Mutating an antibody against an ACB domain-containing protein

The target was an ACB domain-containing protein, with this sequence: MSNDFEAAAAEVKTFTKKPTDGELLELYGLYKQATSGENTSSQPWAVQMEARAKWDAWTANKGKSQDAAKAEYVALVNKLKPSYA

The starting antibody Fv, numbered sequentially along each chain, was: VH: EVQLQESGPSLVKPSQTLSLTCSVTGDSVKSDIWSWIRKFPGNKLEYMGYIDNNDKAGYHPSLKSRISITRDTSKNQHYLQLSSVTTEDTATYYCANDQKGYWGEGTLVTVSA VL: DIVLTQSPATLSVTPGDSVSLSCRASQSLSFFVHWYQQKSHESPRLLIKYLIIRESGIPSRFSGSGSGTDFTLSINSVETEDFGMYFCQQVLTDPFTFGGGTKLEIK

Computed backbone of the complex, before any changes:
């Protein structure tokens, strides 16, 4: 799993087309859960727009183990490959 | 559990000021943004405006001359005042923190002579 | 104001069908889009925030996608409880305007 996860993270950086902002936000949330576990920081207020969205994307993965988040990250990268690799 | 409850009159005469109170439990009106949204007959939603954590309000341009949104952090309430109402202001009024998904039950306000 | 145009105005389907609801914005929104469901006599219910984040308790058959000015709410295998109104909201800049709605109804 960690080899697959690290390979998937590296592959995202090599995509020849940029994923949408929404797809990048979803990848971000899974990446943070996979590498840092559950979000324990305070939710930014809505006026801190991008920080709030990133916080919410990470926190949406609450309850997933780091290994489960790694597996889901890999799955999402594989789903995106046909469009962006 | 966060709960929001609107209170105020259900019938208002034209030219009067509509005043509504939102009482919040389970979260604090000191932080984030708190808003008023209304639903017209015909299922159209209008974002009327908000008040933020710094007491700054933002209003829909069509309402700017007659709307006021304020808060009282000691009572954990926020308020809507809409002056010079007409029958076109007849709607269900919701208080919300819509970006957290918190909505009151809504209160129908009818503007009628 | 940012104008959101939802289409179609009404979508008639049979339970089990998969559907896509369109929301088009008058300017680019990135991921600053929320989706709501509203059933008769109920308050709006937040389904999806920031384009792709499903709110807690929302079934996985609901998903959001899109980019730029074109956004979609997808419902895979519509269930009878899903019939009602659906609204998009932009949350990029105040006023945080709503679209005109799509009514999802049984065929």
């Amino acid at each position: 799993m960690s080899n697959d996860f690290e390979a998937a993270a590296a592959e995202v950086k090599t995509f020849t087309k940029k994923p949408t902002d929404g797809e990048l936000l979803e990848l971000y949330g899974l990446y943070k859960q996979a590498t840092s576990g559950e979000n324990t920081s305070s939710q930014p207020w809505a006026v801190q727009m991008e920080a709030r969205a990133k916080w919410d994307a990470w926190t949406a993965n609450k309850g997933k183990s780091q290994d489960a988040a790694k597996a889901e990250y890999v799955a999402l990268v594989n789903k995106l490959k046909p469009s962006y690799a | 559990e966060v709960q929001l409850q609107e209170s105020g009159p259900s019938l208002v005469k034209p030219s009067q000021t509509l005043s509504l109170t939102c009482s919040v439990t389970g979260d604090s009106v000191k932080s984030d943004i708190w808003s008023w949204i209304r639903k017209f007959p015909g299922n159209k939603l209008e974002y009327m405006g908000y008040i933020d954590n710094n007491d700054k309000a933002g209003y829909h341009p069509s309402l700017k001359s007659r709307i006021s949104i304020t808060r009282d952090t000691s009572k954990n309430q926020h308020y809507l005042q809409l002056s010079s109402v007409t029958t076109e202001d007849t709607a269900t009024y919701y208080c919300a923190n819509d970006q957290k998904g918190y909505w009151g039950e809504g209160t129908l306000v009818t503007v009628s002579a | 104001d940012i104008v959101l145009t939802q289409s179609p105005a009404t979508l008639s389907v049979t339970p089990g069908d998969s559907v896509s609801l369109s929301c088009r914005a008058s300017q680019s929104l990135s991921f600053f889009v929320h989706w709501y469901q509203q059933k008769s006599h109920e308050s709006p219910r937040l389904l999806i925030k920031y384009l792709i984040i499903r709110e807690s308790g929302i079934p996985s058959r609901f998903s959001g996608s899109g980019s730029g000015t074109d956004f979609t709410l997808s419902i895979n295998s519509v269930e009878t409880e899903d019939f009602g109104m659906y609204f998009c909201q932009q949350v990029l800049t105040d006023p945080f305007t709503f679209g005109g709605g799509t009514k999802l109804e049984i065929k």

All structures and binding changes described here are computational predictions, not experimental observations.

The first step combined light K49R and light Y50L, and the modelled interface deteriorated sharply relative to the starting design, which served as the baseline. Light K49, a framework residue, had formed a salt bridge with the target's D56, while light Y50 in CDR-L2 lay against the target's helical R52, A53 and D56. The mutant could not be placed reliably. Arginine keeps the charge but changes its geometry, and leucine lacks the broad ring, so either could have been responsible.

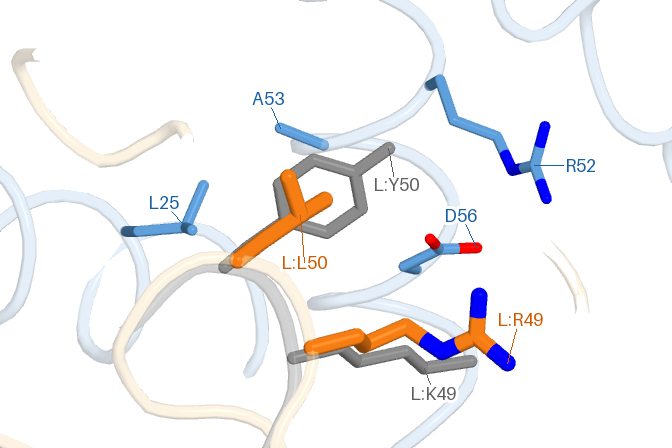
Light K49R and Y50L near target L25, R52, A53 and D56, with old side chains gray, new ones orange and target residues blue. These views use one predicted model apiece and draw its polar contacts as dashes; the text counts only contacts that most of the models share.

Light S30L, in CDR-L1, was predicted to be damaging. The serine had both touched the target's D21 and hydrogen-bonded to it. Leucine kept the contact but, having no hydroxyl, lost the bond, which suggested that this carboxylate is better served by a polar partner.

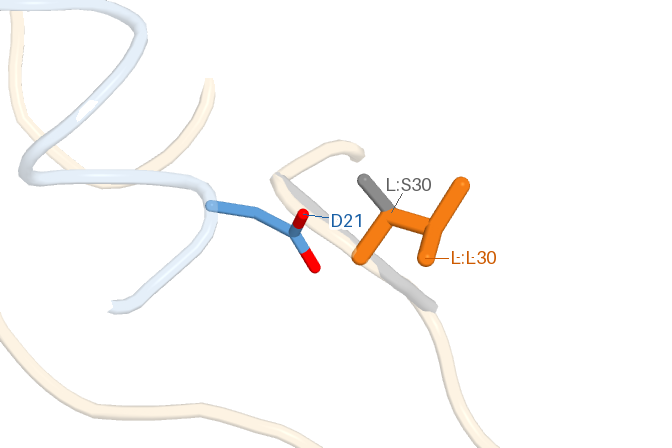
Light S30L beside target D21.

With heavy Q99K in CDR-H3, the modelled interface became much worse. The glutamine had only grazed the target's A46 and R52. Lysine rested against the target's Q43 instead, and heavy S31 lost contact with the target's W45. A positive charge introduced near an arginine may have unsettled the fit along this target loop.

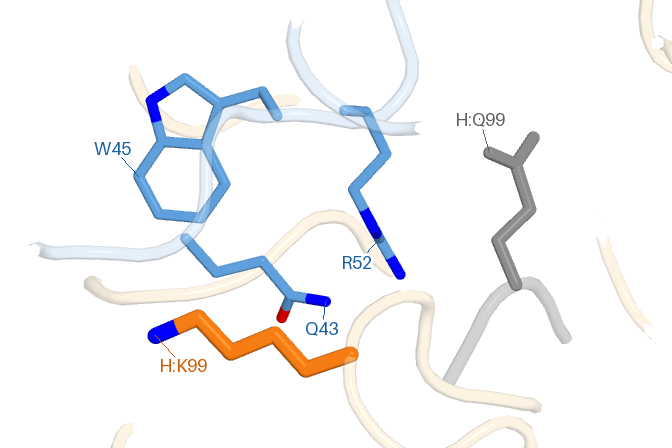
Heavy Q99K with target Q43, W45 and R52, the old binder overlaid on the new pose.

The next step, light L51M in CDR-L2, made the modelled interface deteriorate. Leucine had made only glancing contact with the target's G22, and methionine pressed on it more fully. However, light Y50 came away from the target's R52, and light I52 from its L25. The longer side chain apparently gained its contact at its neighbours' expense.

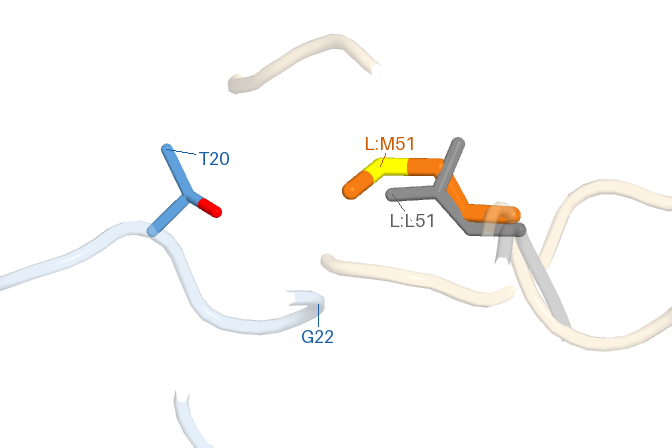
Light L51M near target T20 and G22.

Light L51F, at the same position, was predicted to be severely damaging. The faint contact with the target's G22 gave way to a complex with no dependable pose. Taken with methionine, this suggested little room for a side chain longer or bulkier than leucine.

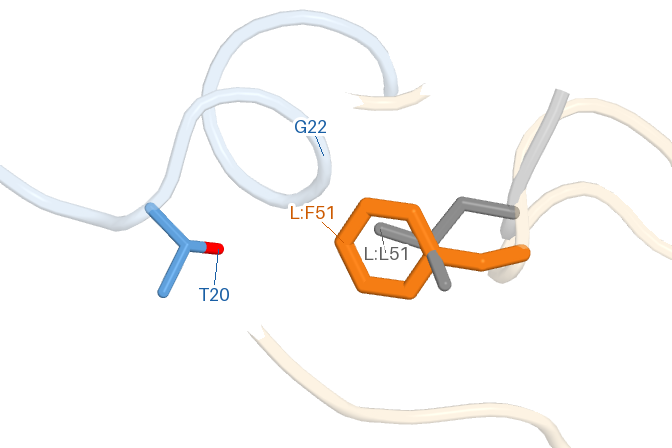
Light L51F near target T20 and G22.

In CDR-L3, light L92W led to a poorer modelled interface. Leucine had packed against the target's M49, whereas tryptophan scarcely reached it. Both are hydrophobic, but the large, rigid ring probably could not settle where the branched chain had.

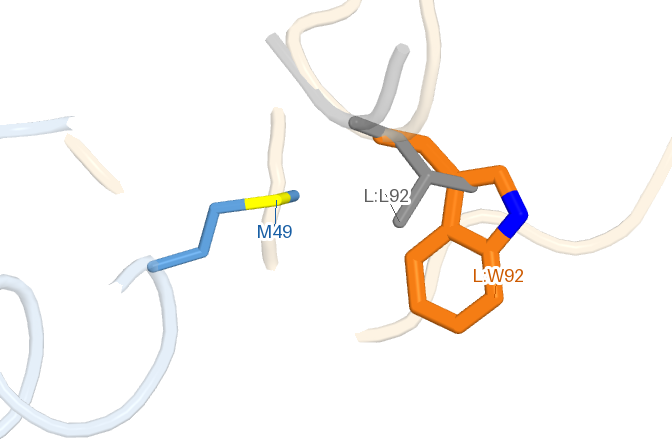
Light L92W beside target M49.

Heavy D32N, in CDR-H1, caused a large deterioration in the modelled interface. The aspartate had formed a salt bridge with the target's R52 and a hydrogen bond to the backbone of its A46. Asparagine held no lasting contact, and heavy S31 lost the target's W45. A new bond from the heavy Q99 backbone to the target's R52 did not compensate. Since asparagine is about the same size as aspartate, the missing negative charge was the likely cause.

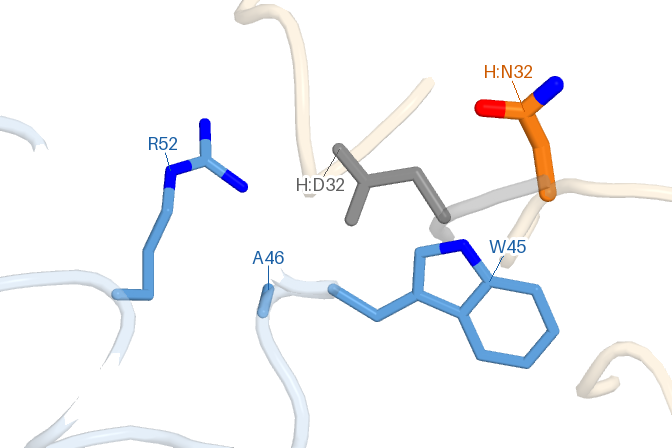
Heavy D32N with target W45, A46 and R52.

The prediction for light F31R, in CDR-L1, was strongly damaging. Phenylalanine had lain across the target's D21, L25 and A53, and with arginine no reliable pose emerged. Despite the nearby acid, a flexible charged chain seemed a poor substitute for a flat ring over the nonpolar leucine and alanine.

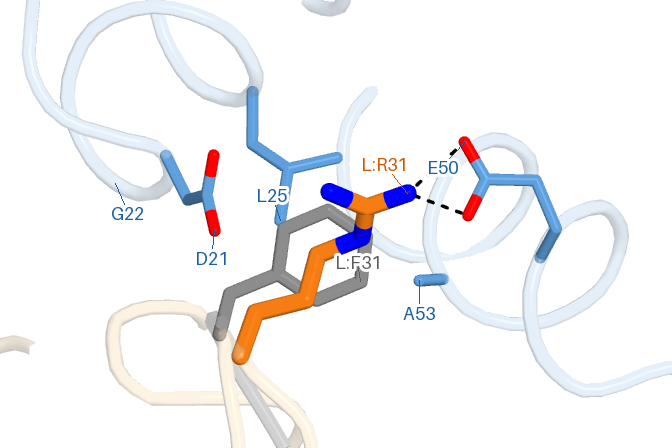
Light F31R among target D21, G22, L25, E50 and A53.

Light Y50K also made the modelled interface deteriorate steeply. The tyrosine's packing on the target's R52, A53 and D56 was replaced by an uncertain pose. Lysine might have paired with that aspartate, but it would also have brought a like charge toward the arginine. Both replacements tried here removed the ring, consistent with a need for its broad surface.

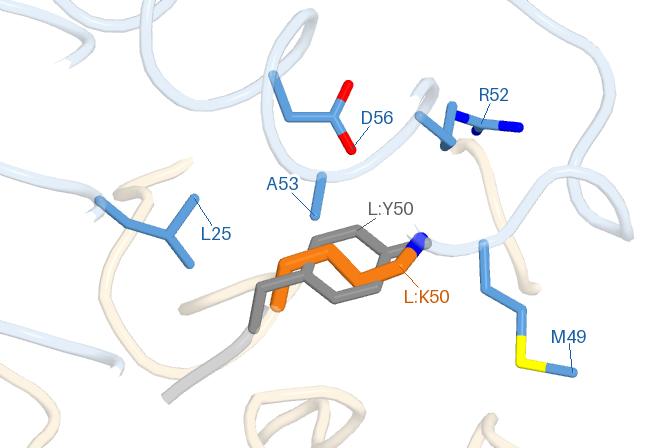
Light Y50K near target L25, M49, R52, A53 and D56.

Heavy D32T was predicted to do heavy damage, and the antibody could no longer be positioned with confidence. Threonine can form hydrogen bonds, but it cannot reproduce the salt bridge to the target's R52. As with asparagine, polarity without charge appeared insufficient.

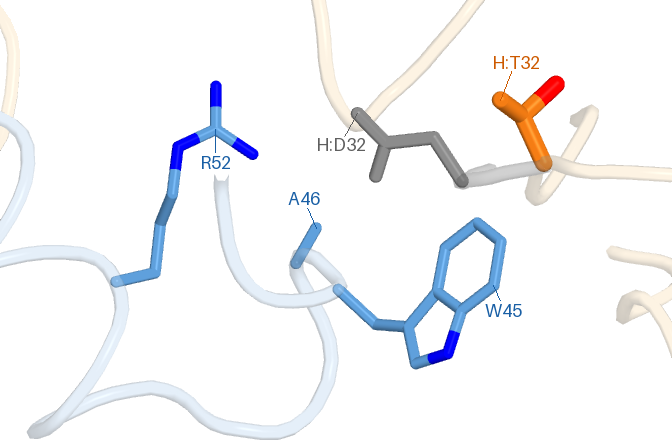
Heavy D32T with target W45, A46 and R52.

When light S30A and light F32E were introduced together in CDR-L1, the modelled interface deteriorated greatly. The serine had bonded to the target's D21 and the phenylalanine had covered its M49, but the mutant had no trustworthy pose. Alanine removed a hydrogen-bond donor, while glutamate put an acid by a nonpolar side chain and near the target's E50. Their effects could not be separated.

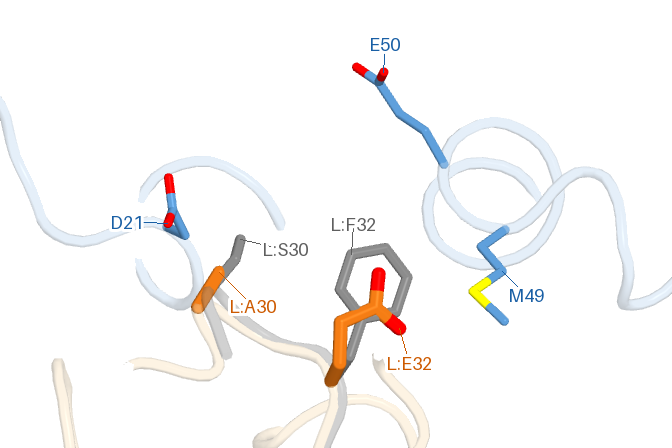
Light S30A and F32E with target D21, M49 and E50.

The pairing of heavy D32L with heavy N53D, in CDR-H2, was predicted to be highly damaging. Leucine kept none of the aspartate's bonds to the target's A46 and R52, while heavy D53 touched the target's W45 as the asparagine had. Heavy Q99 gained contact with the target's A46 and a backbone bond to its R52, but heavy S31 left the target's W45 and light Y50 left its D56. The result matched the other losses of heavy D32, although the role of heavy N53D remained unknown.

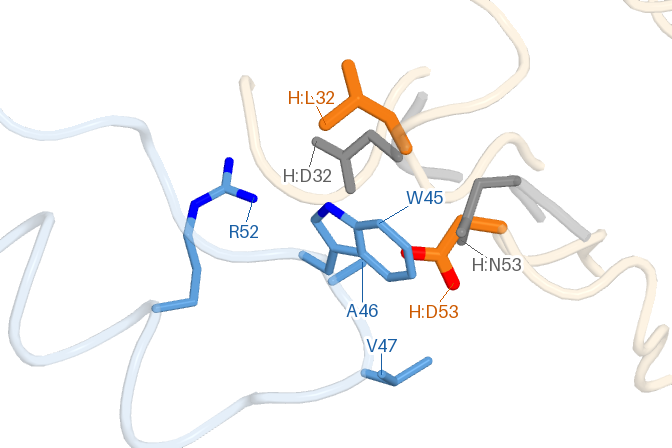
Heavy D32L and N53D with target W45, A46, V47 and R52.

Heavy I33G with light I53G left the modelled interface far poorer. The heavy isoleucine, in CDR-H1, had rested on the target's A46, and the light one, in CDR-L2, on its D56 and A57. No convincing pose remained. Glycine removes the packing surface and loosens the backbone, which could have mattered at either site.

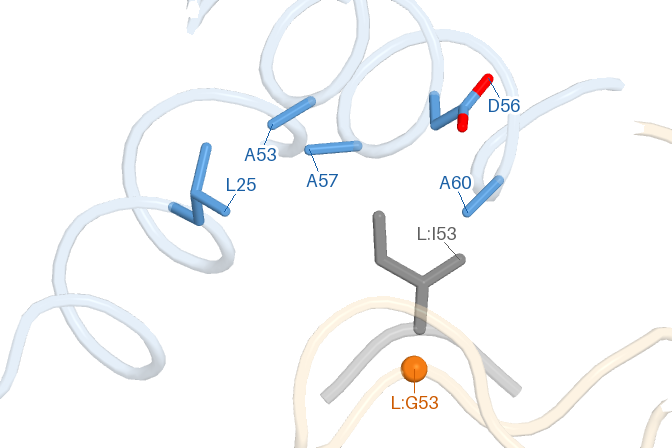
Light I53G near target L25, A53, D56, A57 and A60.

A step combining light F31L and light I52S was predicted to be very damaging. The phenylalanine had covered the target's D21, L25 and A53, and the CDR-L2 isoleucine its G22, L25 and E26. The mutant's placement was unreliable. Both mutations reduced the nonpolar surface available to the target's L25, a plausible cause that could not be assigned to either alone.

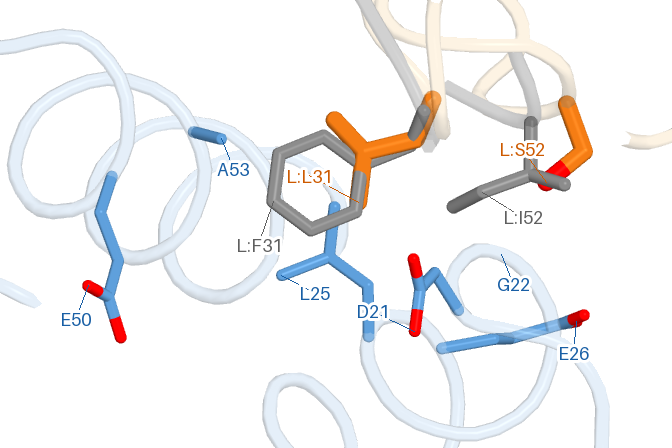
Light F31L and I52S with target D21, G22, L25, E26, E50 and A53.

With light F96Y, in CDR-L3, the modelled interface improved, and this design became the baseline. Neither phenylalanine nor tyrosine made a persistent contact with the target, so the contacts did not explain the gain. An indirect effect of the added hydroxyl on the antibody's own loops was one possibility.

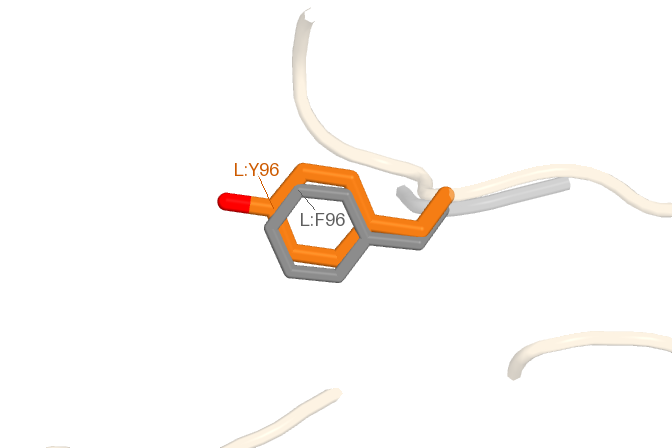
Light F96Y, with no target residue close enough to be drawn.

Heavy I33L and light F31Y, added to that baseline, were predicted to be advantageous and were both carried forward. Heavy L33 kept the contact with the target's A46 and also reached its V47. Light Y31 preserved the ring's packing on the target's D21, L25 and A53 and added a hydrogen bond to its E50. Each conservative change extended an existing set of contacts, but neither was tested alone, so the credit belonged to the pair.

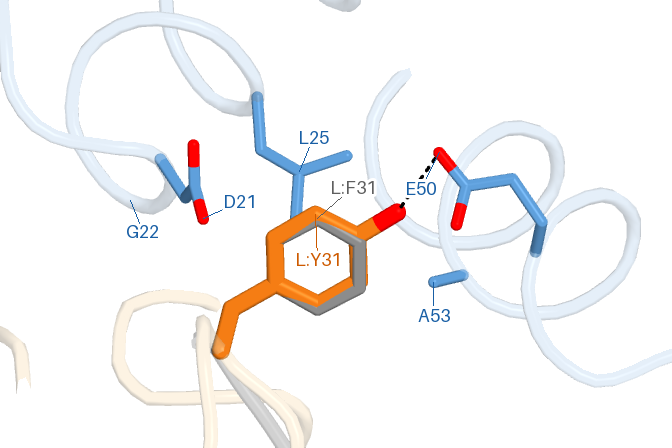
Light F31Y among target D21, G22, L25, E50 and A53.

Against the new baseline, heavy S31K with light S30L made the modelled interface deteriorate. In CDR-H1, lysine touched the target's W45 just as serine had. Light L30 again kept contact with the target's D21 but lost the hydrogen bond. Light S30L had been unfavourable alone and might have accounted for the decline, leaving the lysine's effect unresolved.

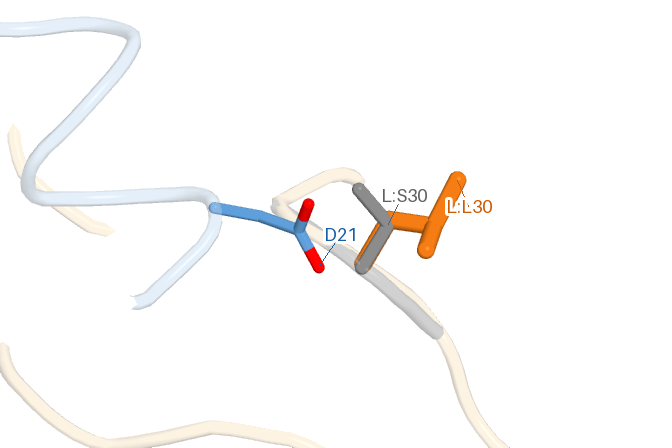
Light S30L beside target D21.

Light Y31P was predicted to be deeply damaging. Proline still touched the target's D21 and L25, but lost its A53 and the bond to its E50. The surroundings shifted too: light Y50 traded the target's R52 for L25, light I52 traded the target's L25 for E23, light L51 met the target's G22, and heavy L33 lost the target's V47. Removing the aromatic ring and constraining the backbone probably altered how the antibody sat.

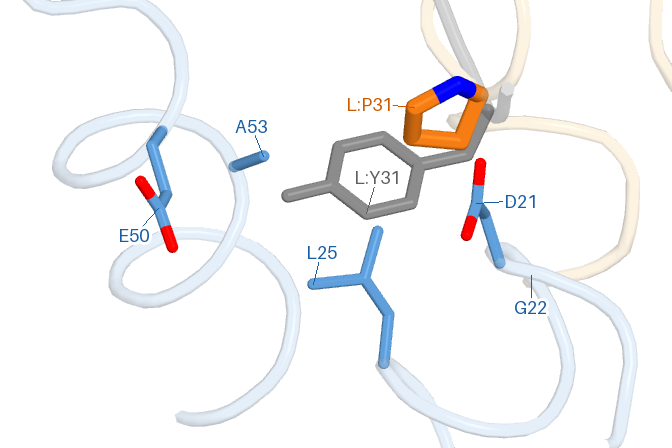
Light Y31P among target D21, G22, L25, E50 and A53.

The best design overall carried heavy I33L, light F31Y and light F96Y. Its interface was modelled with confidence and was predicted to improve on the starting one.

Its sequence was: VH: EVQLQESGPSLVKPSQTLSLTCSVTGDSVKSDLWSWIRKFPGNKLEYMGYIDNNDKAGYHPSLKSRISITRDTSKNQHYLQLSSVTTEDTATYYCANDQKGYWGEGTLVTVSA VL: DIVLTQSPATLSVTPGDSVSLSCRASQSLSYFVHWYQQKSHESPRLLIKYLIIRESGIPSRFSGSGSGTDFTLSINSVETEDFGMYFCQQVLTDPYTFGGGTKLEIK

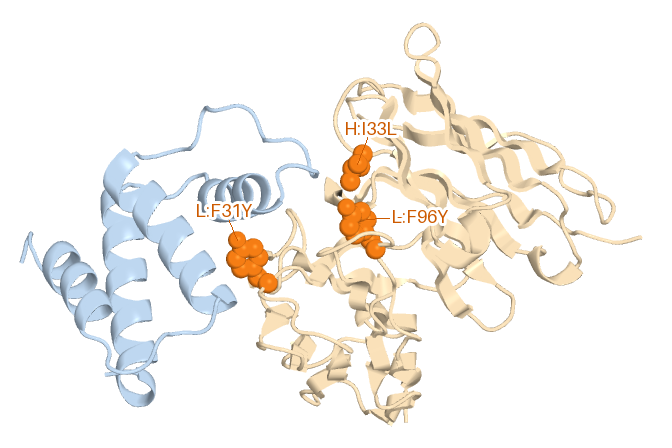
The final complex, with the target pale blue, the binder pale orange and side chains that differ from the start as orange spheres.

On the target's helices, the predictions favoured aromatic rings at light 31 and light 50. Tyrosine at light 31 covered the target's L25 and A53 while bonding to its E50, and light Y50 spanned the target's R52, A53 and D56. Beside them, a small hydrogen-bond donor, light S30, suited the target's D21, and the compact light L92 suited its M49. The best design also kept light F32, I52 and I53 for packing and light K49 opposite the target's D56, though these were only ever changed in pairs.

Around the target's W45 to V47 loop, the predictions favoured an acid at heavy 32, where aspartate linked the backbone of the target's A46 with its R52. Next to it, heavy L33 offered a nonpolar side chain to the target's A46 and V47, while heavy S31 and N53 lay against its W45. Tyrosine was preferred at light 96 without any steady target contact.

The changes to avoid, by these predictions, were neutralising heavy D32, replacing the rings at light 31 or 50 with nonaromatic side chains, removing the hydroxyl at light 30, placing lysine at heavy 99, and putting longer or bulkier residues at light 51 or 92. The modelled gains came from conservative mutations that left the existing contacts in place.